# A nanobody against the tyrosine face of YqjI

A tyrosine stands out from a helix of YqjI, a transcriptional regulator from Eubacteriales, and the starting nanobody gathers around it with both loop and framework residues. Every structure and binding effect described here is computed, and none is measured in a laboratory.

Target sequence: MANRNLYRIEMLILKVLEEDDCYGYQLTQTIKEKTGGQIVLKEGTLYPVLYRLLDQGFITDRKELVGRRQTRVYYHLEPAGKEHLDKLIEDYYGLVDAIQCILGSR

Starting nanobody: QVQLVESGGGLVQAGGSLRLSCAASGIDLEDSLGGWYRQAPGKERELVAGIPYDDDDTYYADSVKGRFTISRDNAKNTVYLQMNSLKPEDTAVYYCAARRRGSPLGFYWGQGTQVTVSS

Backbone model:
């Protein structure tokens, strides 16, 4: 497993998309802002995850004209993606609770 | 019915170049999310390069950035992968993939073309 983080990156992406459709840069910026700069997704991490989510039918895409002549690809959370997100969140907190059993209370 | 046909694979010495082509029928690549994937023995298939509907958003894996270039010829309905400065680590079966904009269906896949880079 190449990802050393305690969390699944797709969980963060799907959670942001639950609130609003976003294009790729917007996803990266939203995650960075909401985490106070702690999580900054590189292109090398973001796009393979987006392609996988598209392939699995968890998100979909559309083109939008933005500004004068710029076209952007916006991503949208599908119902199957919401179900997957809920499972990812459940798994994340389950892991946190399990680890807490060793670490104890502060 | 959708067909993606890859060509241009083969054996090449390290430092060399190859150009892969993916000719499509039954799907309009101009209005599709396109990509090249590769799979080396014992590894998971990985996205190497992506080309969405607008060329401005091309993507490259860190391992190939600066060496590989993805492009699309809309008149020929063909996606290319120009691979320069090839390394033995680039040895894999390369697959063309495409997904129609907004489609609930996943990607269509080609049969793959072998690229072998000898030292």
């Amino acid at each position: 497993m190449a990802n050393r983080n305690l969390y699944r990156i797709e969980m963060l992406i799907l959670k942001v998309l639950e609130e609003d459709d976003c294009y790729g840069y917007q996803l990266t910026q939203t995650i960075k802002e909401k985490t106070g700069g702690q999580i900054v997704l590189k292109e090398g991490t973001l796009y393979p995850v987006l392609y996988r989510l598209l392939d699995q039918g968890f998100i979909t895409d559309r083109k939008e004209l933005v500004g004068r002549r710029q076209t952007r690809v916006y991503y949208h959370l599908e119902p199957a993606g919401k179900e997957h997100l809920d499972k990812l969140i459940e798994d994340y907190y389950g892991l946190v609770d399990a680890i807490q059993c060793i670490l104890g209370s502060r | 019915q959708v067909q993606l046909v890859e060509s241009g694979g083969g054996l090449v010495q390290a430092g060399g170049s190859l150009r892969l082509s993916c000719a499509a029928s039954g799907i309009d690549l101009e209005d599709s999310l396109g990509g090249w994937y590769r799979q080396a023995p014992g590894k998971e298939r990985e996205l190497v390069a992506g080309i969405p509907y607008d060329d401005d958003d091309t993507y490259y894996a860190d391992s190939v950035k600066g060496r590989f270039t993805i492009s699309r010829d809309n008149a020929k309905n063909t996606v290319y992968l120009q691979m320069n400065s090839l390394k033995p680590e680039d040895t894999a079966v390369y697959y063309c993939a495409a997904r129609r904009r907004g489609s609930p269906l996943g990607f269509y896949w080609g049969q793959g073309t072998q690229v072998t880079v000898s030292s």

That tyrosine is the target's Y51, and beside it lie strands carrying the target's D61 and K63. Numbering is sequential along each chain, with no antibody scheme. Mutations always belong to the binder, and each variant is built on and compared with the best design so far.

## CDR2, CDR3 and the target's strands

How does I51V+Y53F+Y59T+R99K affect predicted affinity? The binder's I51 grazes target Y51, its Y53 hydrogen-bonds to target D61, its Y59 rests on target E43, G44, Y47 and P48, and its R99 forms a salt bridge with target D61.

Prediction: Affinity falls sharply. No reliable binding pose emerges. Losing a hydrogen-bonding hydroxyl and an aromatic ring could both matter, but the mutations cannot be judged separately.

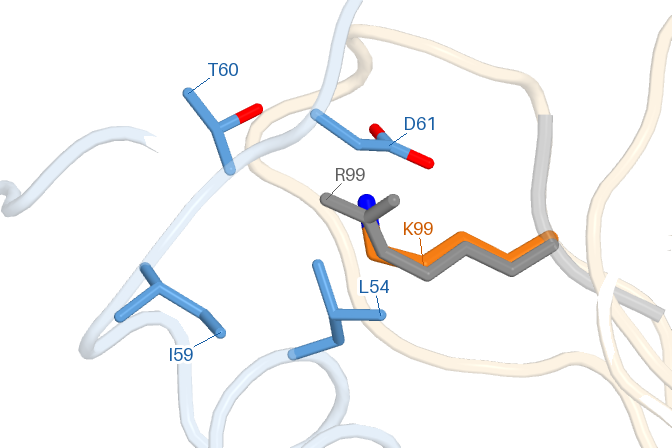
R99K is overlaid on the earlier pose near target L54 and D61, with the old side chain gray, the new one orange and target residues blue. Dashes in these pictures mark polar contacts in a single prediction; the description keeps to bonds found in a majority of the models.

Is G34L+P52M+D54N+G102R expected to make a better binder? The backbone of binder G34 hydrogen-bonds to target Y51, and that of G102 to target T60 and D61. Binder P52 and D54 only brush target V73 and T71, respectively.

Prediction: No, a much worse one. The complex is too uncertain to show which mutation is responsible.

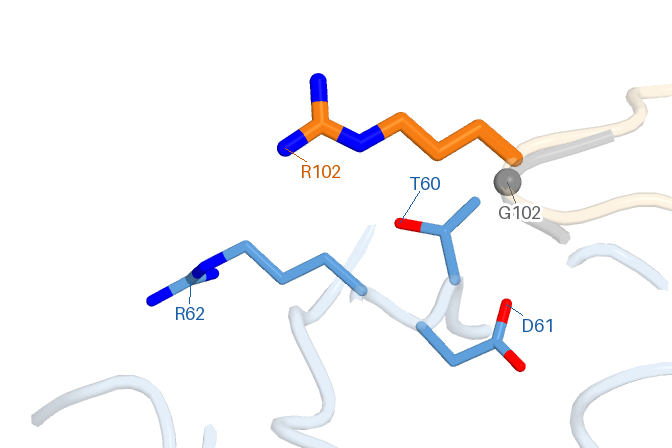
G102R is shown beside target T60, D61 and R62.

Would R101H leave predicted binding unaffected? In CDR3, R101 lies against target K63.

Prediction: No, binding rises greatly, and R101H is carried forward. The histidine still touches target K63, and now also rests on target D61 and hydrogen-bonds to it. A compact, mostly neutral ring probably suits this spot better than a positive arginine beside a lysine. The gain comes even though binder Y53 loses its bond to target D61, and binder G102 its bond to target T60.

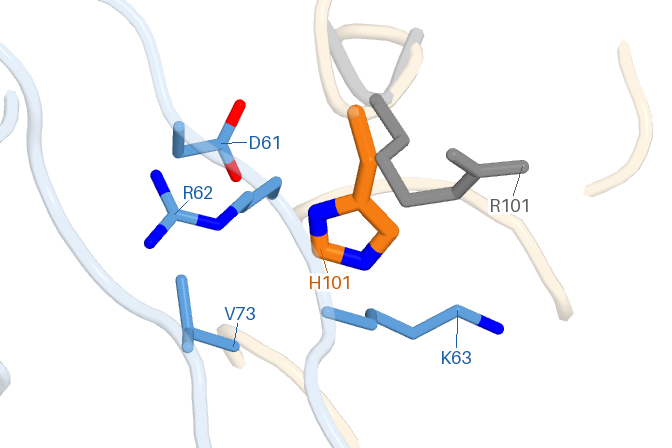
R101H is shown with target D61, R62 and K63.

Would L33N+Y59R+R99H+G102H be preferred in the predictions? Binder L33 contacts target Y51 and L54, and binder Y59 covers the helix around target Y47. Binder R99 and G102 both hold target D61.

Prediction: No, the best design so far binds far better. The variant finds no convincing pose, perhaps because it disturbs the helix and strand contacts together.

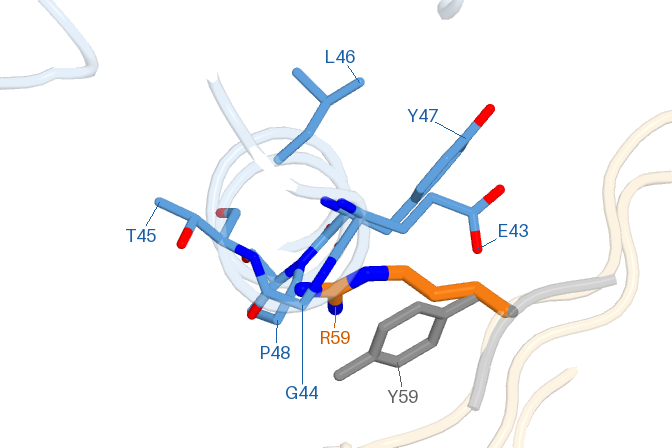
Y59R is overlaid on the earlier pose near target E43, Y47 and P48.

## The target's helix face

Is F107N predicted to be the better binder? In CDR3, F107 presses against target Y51 and D55, and its backbone hydrogen-bonds to that aspartate.

Prediction: No, it is far worse. Asparagine makes a hydrogen bond to target D55 but gives up the ring's packing. Binder G34 also loses its bond to target Y51, and binder L47 its contact with target P48. The phenyl ring seems to seat this part of the interface in a way a small polar group cannot.

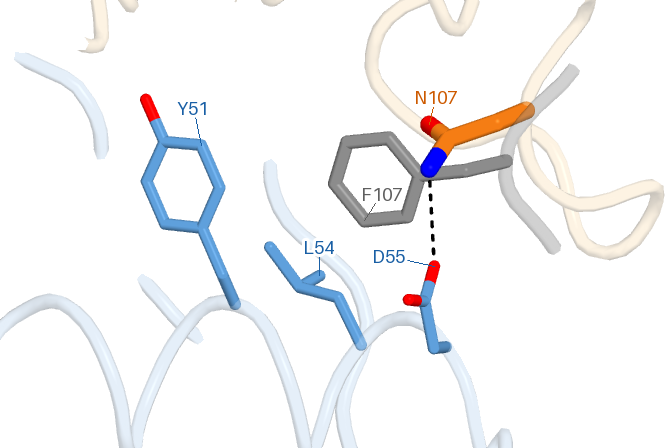
F107N is shown with target Y51, L54 and D55.

What does Y59R alone do to predicted affinity? Binder Y59 spreads across target E43, G44, Y47 and P48.

Prediction: Affinity drops steeply, with no dependable pose. Arginine might seem a good partner for target E43, but the patch probably needs a broad ring against its tyrosine and proline. This mutation could by itself account for the previous Y59R combination's result.

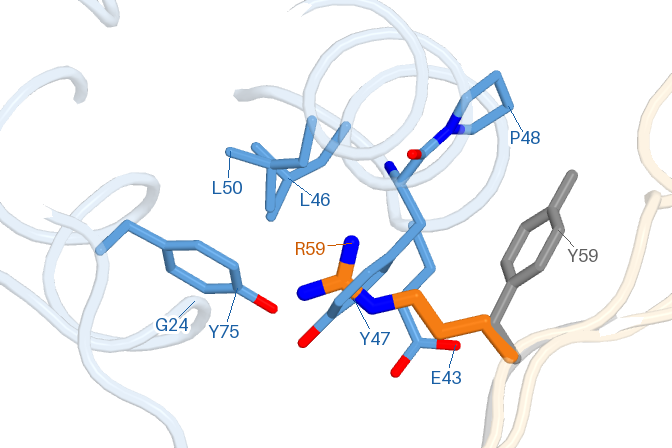
Y59R is overlaid on the earlier pose among target E43, Y47, P48 and L50.

Does G50D improve the binder in the predictions? In CDR2, G50 makes only glancing contact with target Y51.

Prediction: No, it makes it much worse, and no clear docking remains. Glycine may be leaving room for the target's ring, where aspartate would add bulk and bury a charge.

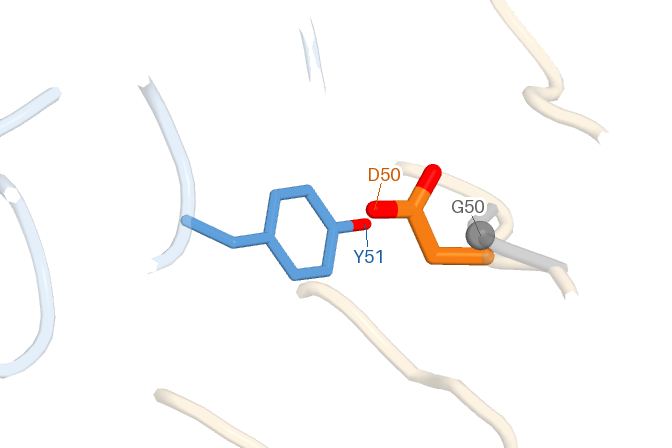
G50D is overlaid on the earlier pose beside target Y51.

Would G50M+T58Y+G102N leave predicted binding unchanged? Binder G50 and T58 skim target Y51 and E43, respectively, while the backbone of binder G102 bonds to target D61.

Prediction: No, binding falls greatly. No pose is well supported. Crowding at binder position 50 would fit, though the other mutations may contribute.

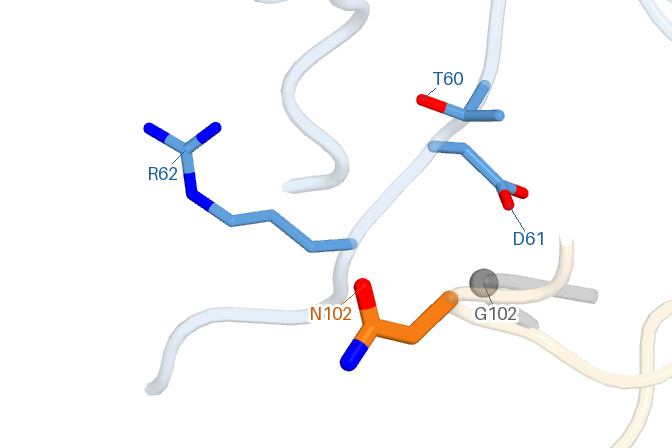
G102N is shown near target T60, D61 and R62.

## The CDR3 backbone and the CDR2 loop

Would G102Q be favored in the predictions? Binder G102 pairs with target D61 backbone to backbone.

Prediction: No, neither design binds better, so glycine stays. Glutamine preserves the pairing and adds contact with target R62. A bond made by the main chain can evidently survive a new side chain, so the earlier losses cannot simply be blamed on removing this glycine.

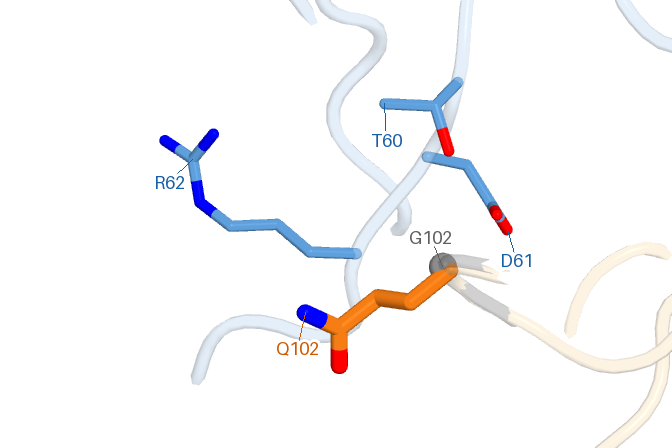
G102Q is shown with target T60, D61 and R62.

Is P52I+Y53A+D55P predicted to bind better? Binder P52 lightly touches target Y47, Y51, V73 and Y75, and binder Y53 leans on target K63 and T71. Binder D55 has no consistent partner.

Prediction: Yes, it is better, and all three mutations are carried forward. Binder I52 fits against target Y47 and Y51, and binder P55 meets target Q70, while A53 makes little contact. Binder E30 gains a backbone hydrogen bond to target K63 as binder D31 loses its salt bridge there, and binder R99 gains a bond to target T60. Nonpolar bulk against the tyrosines plausibly helps, but the credit belongs to the set.

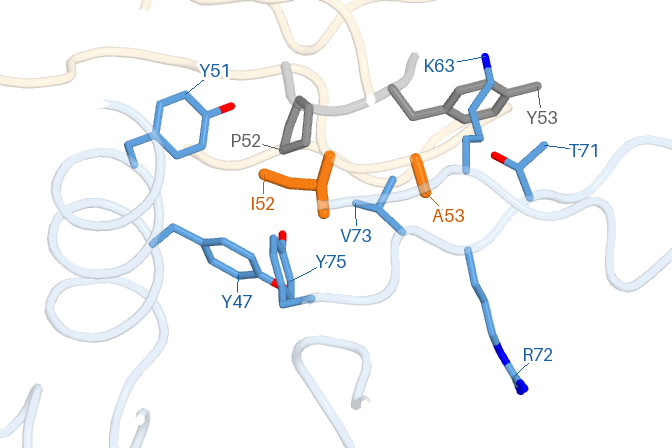
P52I and Y53A are shown with target Y47, Y51, K63 and T71.

How does predicted affinity respond to D31R+G34R+G50S+Y59R? Binder D31 now lacks a steady partner, binder G34 and G50 sit by target Y51, and binder Y59 covers target E43, Y47 and P48.

Prediction: Affinity decreases greatly, and the binder's placement is uncertain. Y59R is already damaging alone, so little can be inferred about its companions.

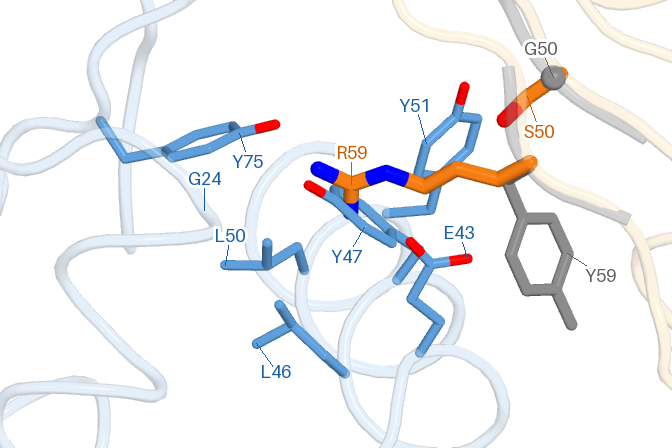
Y59R and G50S are overlaid on the earlier pose near target E43, Y47 and Y51.

Is G34S+Y59L+S103R expected to be an improvement? Binder G34 bonds through its backbone to target Y51, binder Y59 covers the patch around target P48, and binder S103 grazes target T60.

Prediction: No, it is much worse. Binder S34 loses the bond, and binder Y37 no longer lies against target Y51. The leucine reaches target Y47 and Y51 but leaves E43 and P48, while the arginine adds little. Hydrophobicity alone may not replace the tyrosine's reach, although Y59L is not isolated here.

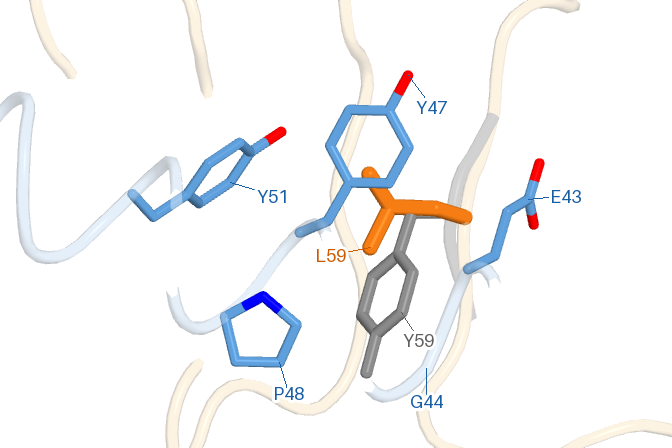
Y59L is shown with target E43, Y47, P48 and Y51.

Would I51F+A53D+D54L+Y59G leave predicted binding as it is? Binder I51 skims target Y51, and binder A53 skims target T71, R72 and V73. Binder D54 forms a salt bridge with target K63 and bonds to target T71, while binder Y59 lies on the helix.

Prediction: No, binding drops sharply. There are new contacts: binder F51 bonds through its backbone to target Y51, binder D53 bonds to target G24, Y47 and V73, and binder L54 touches target R72. They apparently cannot make up for the lost salt bridge and aromatic cover.

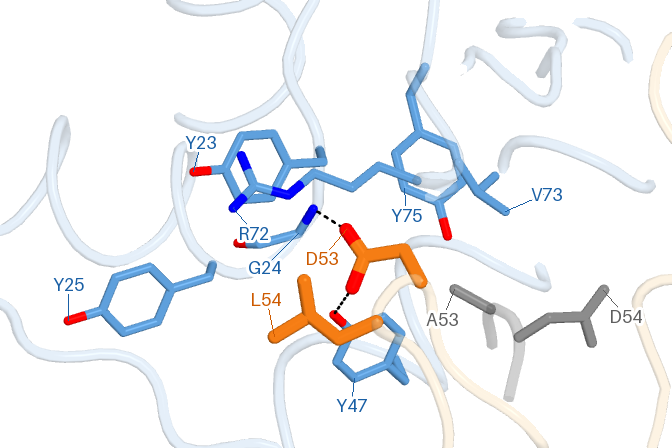
A53D and D54L are shown with target Y23, G24, Y47, R72 and V73.

## Between the target's Y51 and D61

Would the predictions prefer R99P? Binder R99 rests on target L54, hydrogen-bonds to target T60 and forms a salt bridge with target D61.

Prediction: No, the best design so far binds far better. Proline hardly reaches target D61, and contacts shift elsewhere, with binder H101 leaving target K63. Losing the positive charge is a likely cause, and proline may also bend CDR3.

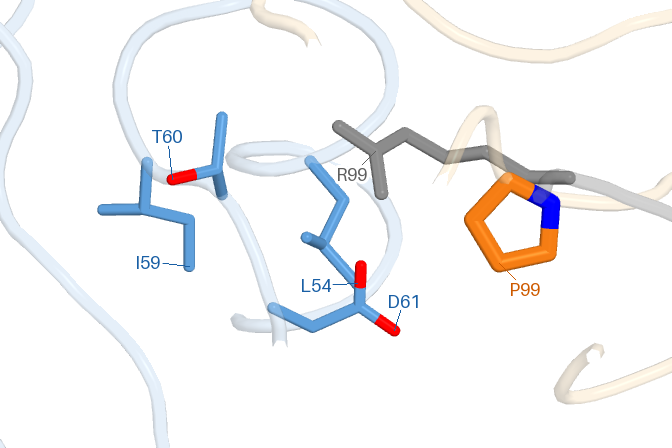
R99P is shown with target L54, T60 and D61.

Is D28T+G34L+R99K+P104V predicted to be the better binder? Binder D28 and P104 have no lasting target contacts. Binder G34 bonds to target Y51, and binder R99 engages target L54, T60 and D61.

Prediction: Yes, it is better, and all four mutations are carried forward. Binder L34 keeps the backbone bond, and binder K99 keeps the salt bridge and the contact with target L54. Binder V104 adds packing against target T60 and E78, a possible source of the gain, while T28 stays clear of the target. G34L and R99K each appear in earlier, much poorer variants, which shows why a combination's result cannot be assigned to each member.

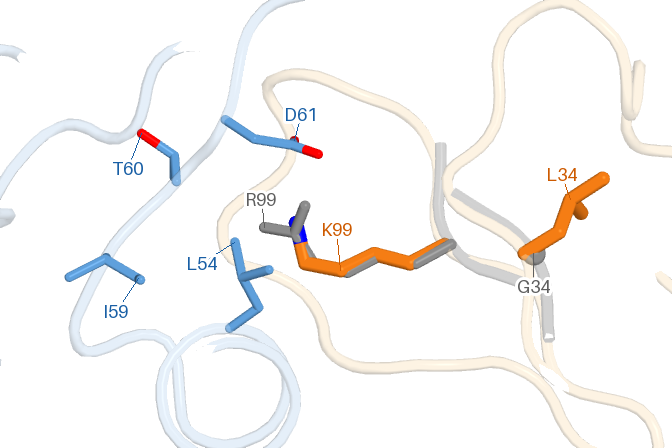
R99K and G34L are shown with target L54, T60 and D61.

What is the predicted effect of G50E+S103T+F107R on affinity? Binder G50 and S103 brush target Y51 and T60, respectively, and binder F107 lies against target Y51 and D55.

Prediction: Affinity falls a long way, leaving no trustworthy pose. An acid at binder position 50 and removal of the ring at 107 both echo single mutations that are costly alone.

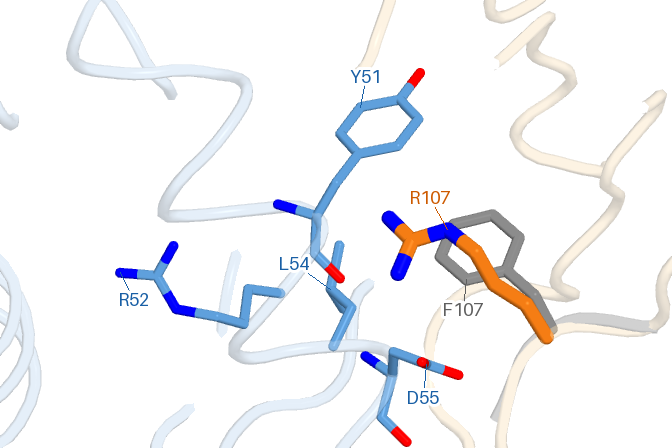
F107R is overlaid on the earlier pose near target Y51, L54 and D55.

Does L34F+I52L+T58E+S103K give a better predicted binder? Binder L34 bonds to target Y51, and binder I52 fits against target Y47 and Y51. Binder T58 and S103 just reach target E43 and T60, respectively.

Prediction: No, a worse one. The contacts at binder positions 34 and 52 persist, but binder E58 has no steady partner and binder P55 leaves target Q70. Repulsion from target E43 is possible, though the contacts do not clearly explain the decline.

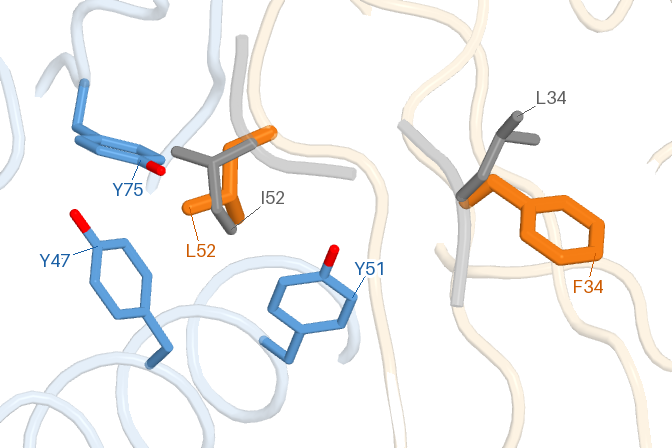
I52L and L34F are shown with target Y47, Y51 and Y75.

Would L33K leave predicted binding unaffected? In CDR1, L33 lies against target Y51.

Prediction: Yes, essentially unaffected, so leucine stays. Lysine touches target Y51 and L54, forms a salt bridge with target D61 and hydrogen-bonds to target Y75. Meanwhile, binder G102 loses a bond to target D61 and binder V104 leaves target T60, so gains and losses may cancel.

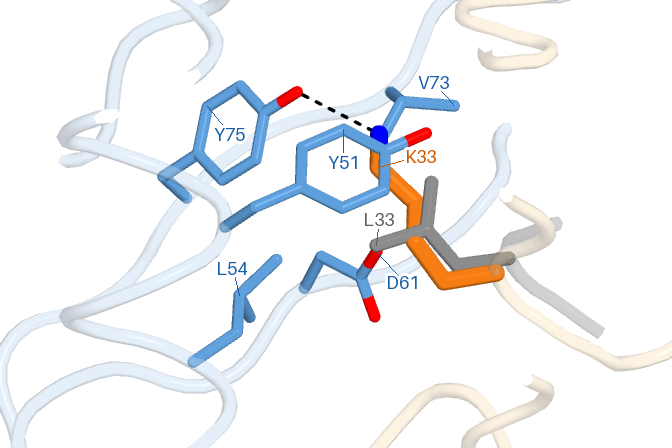
L33K is shown with target Y51, L54, D61 and Y75.

## What the target wants from a binder

The best design overall carries D28T+G34L+P52I+Y53A+D55P+R99K+R101H+P104V. It is predicted to bind far better than the start, with a confidently modelled interface.

Final nanobody: QVQLVESGGGLVQAGGSLRLSCAASGITLEDSLLGWYRQAPGKERELVAGIIADPDDTYYADSVKGRFTISRDNAKNTVYLQMNSLKPEDTAVYYCAAKRHGSVLGFYWGQGTQVTVSS

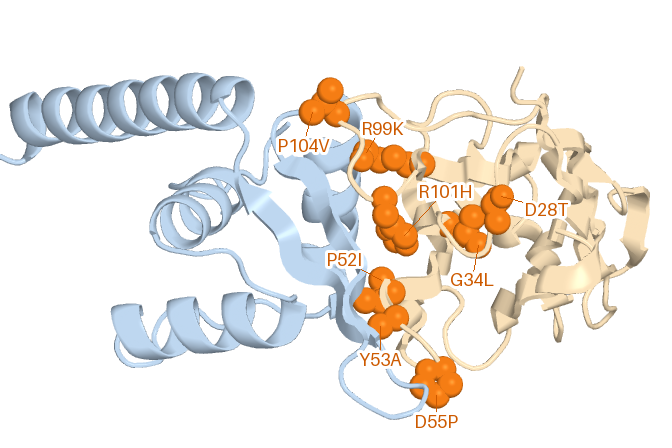
The whole final complex shows the target in pale blue, the binder in pale orange and the side chains that differ from the start as orange spheres.

On the target's helix, the predictions favor aromatic and nonpolar cover. Binder Y59 spans target Y47 and P48, while binder F107, L33, Y37, L47 and I52 surround target Y51, and the backbone at binder position 34 bonds to it.

Along the target's strands, they favor well-placed polar partners. Target D61 takes a lysine or arginine at binder position 99, a histidine at 101, which is the clearest single gain, and the backbone at 102. Binder D54 pairs with target K63 and T71. Binder P55 and V104 add packing at the rim, though their support comes only from combinations.

The predictions argue against giving up the rings at binder positions 59 and 107, replacing the glycine at 50, especially with an acid, and placing proline at 99 or arginine at 101. Extra contacts alone, as with G102Q and L33K, need not improve predicted binding.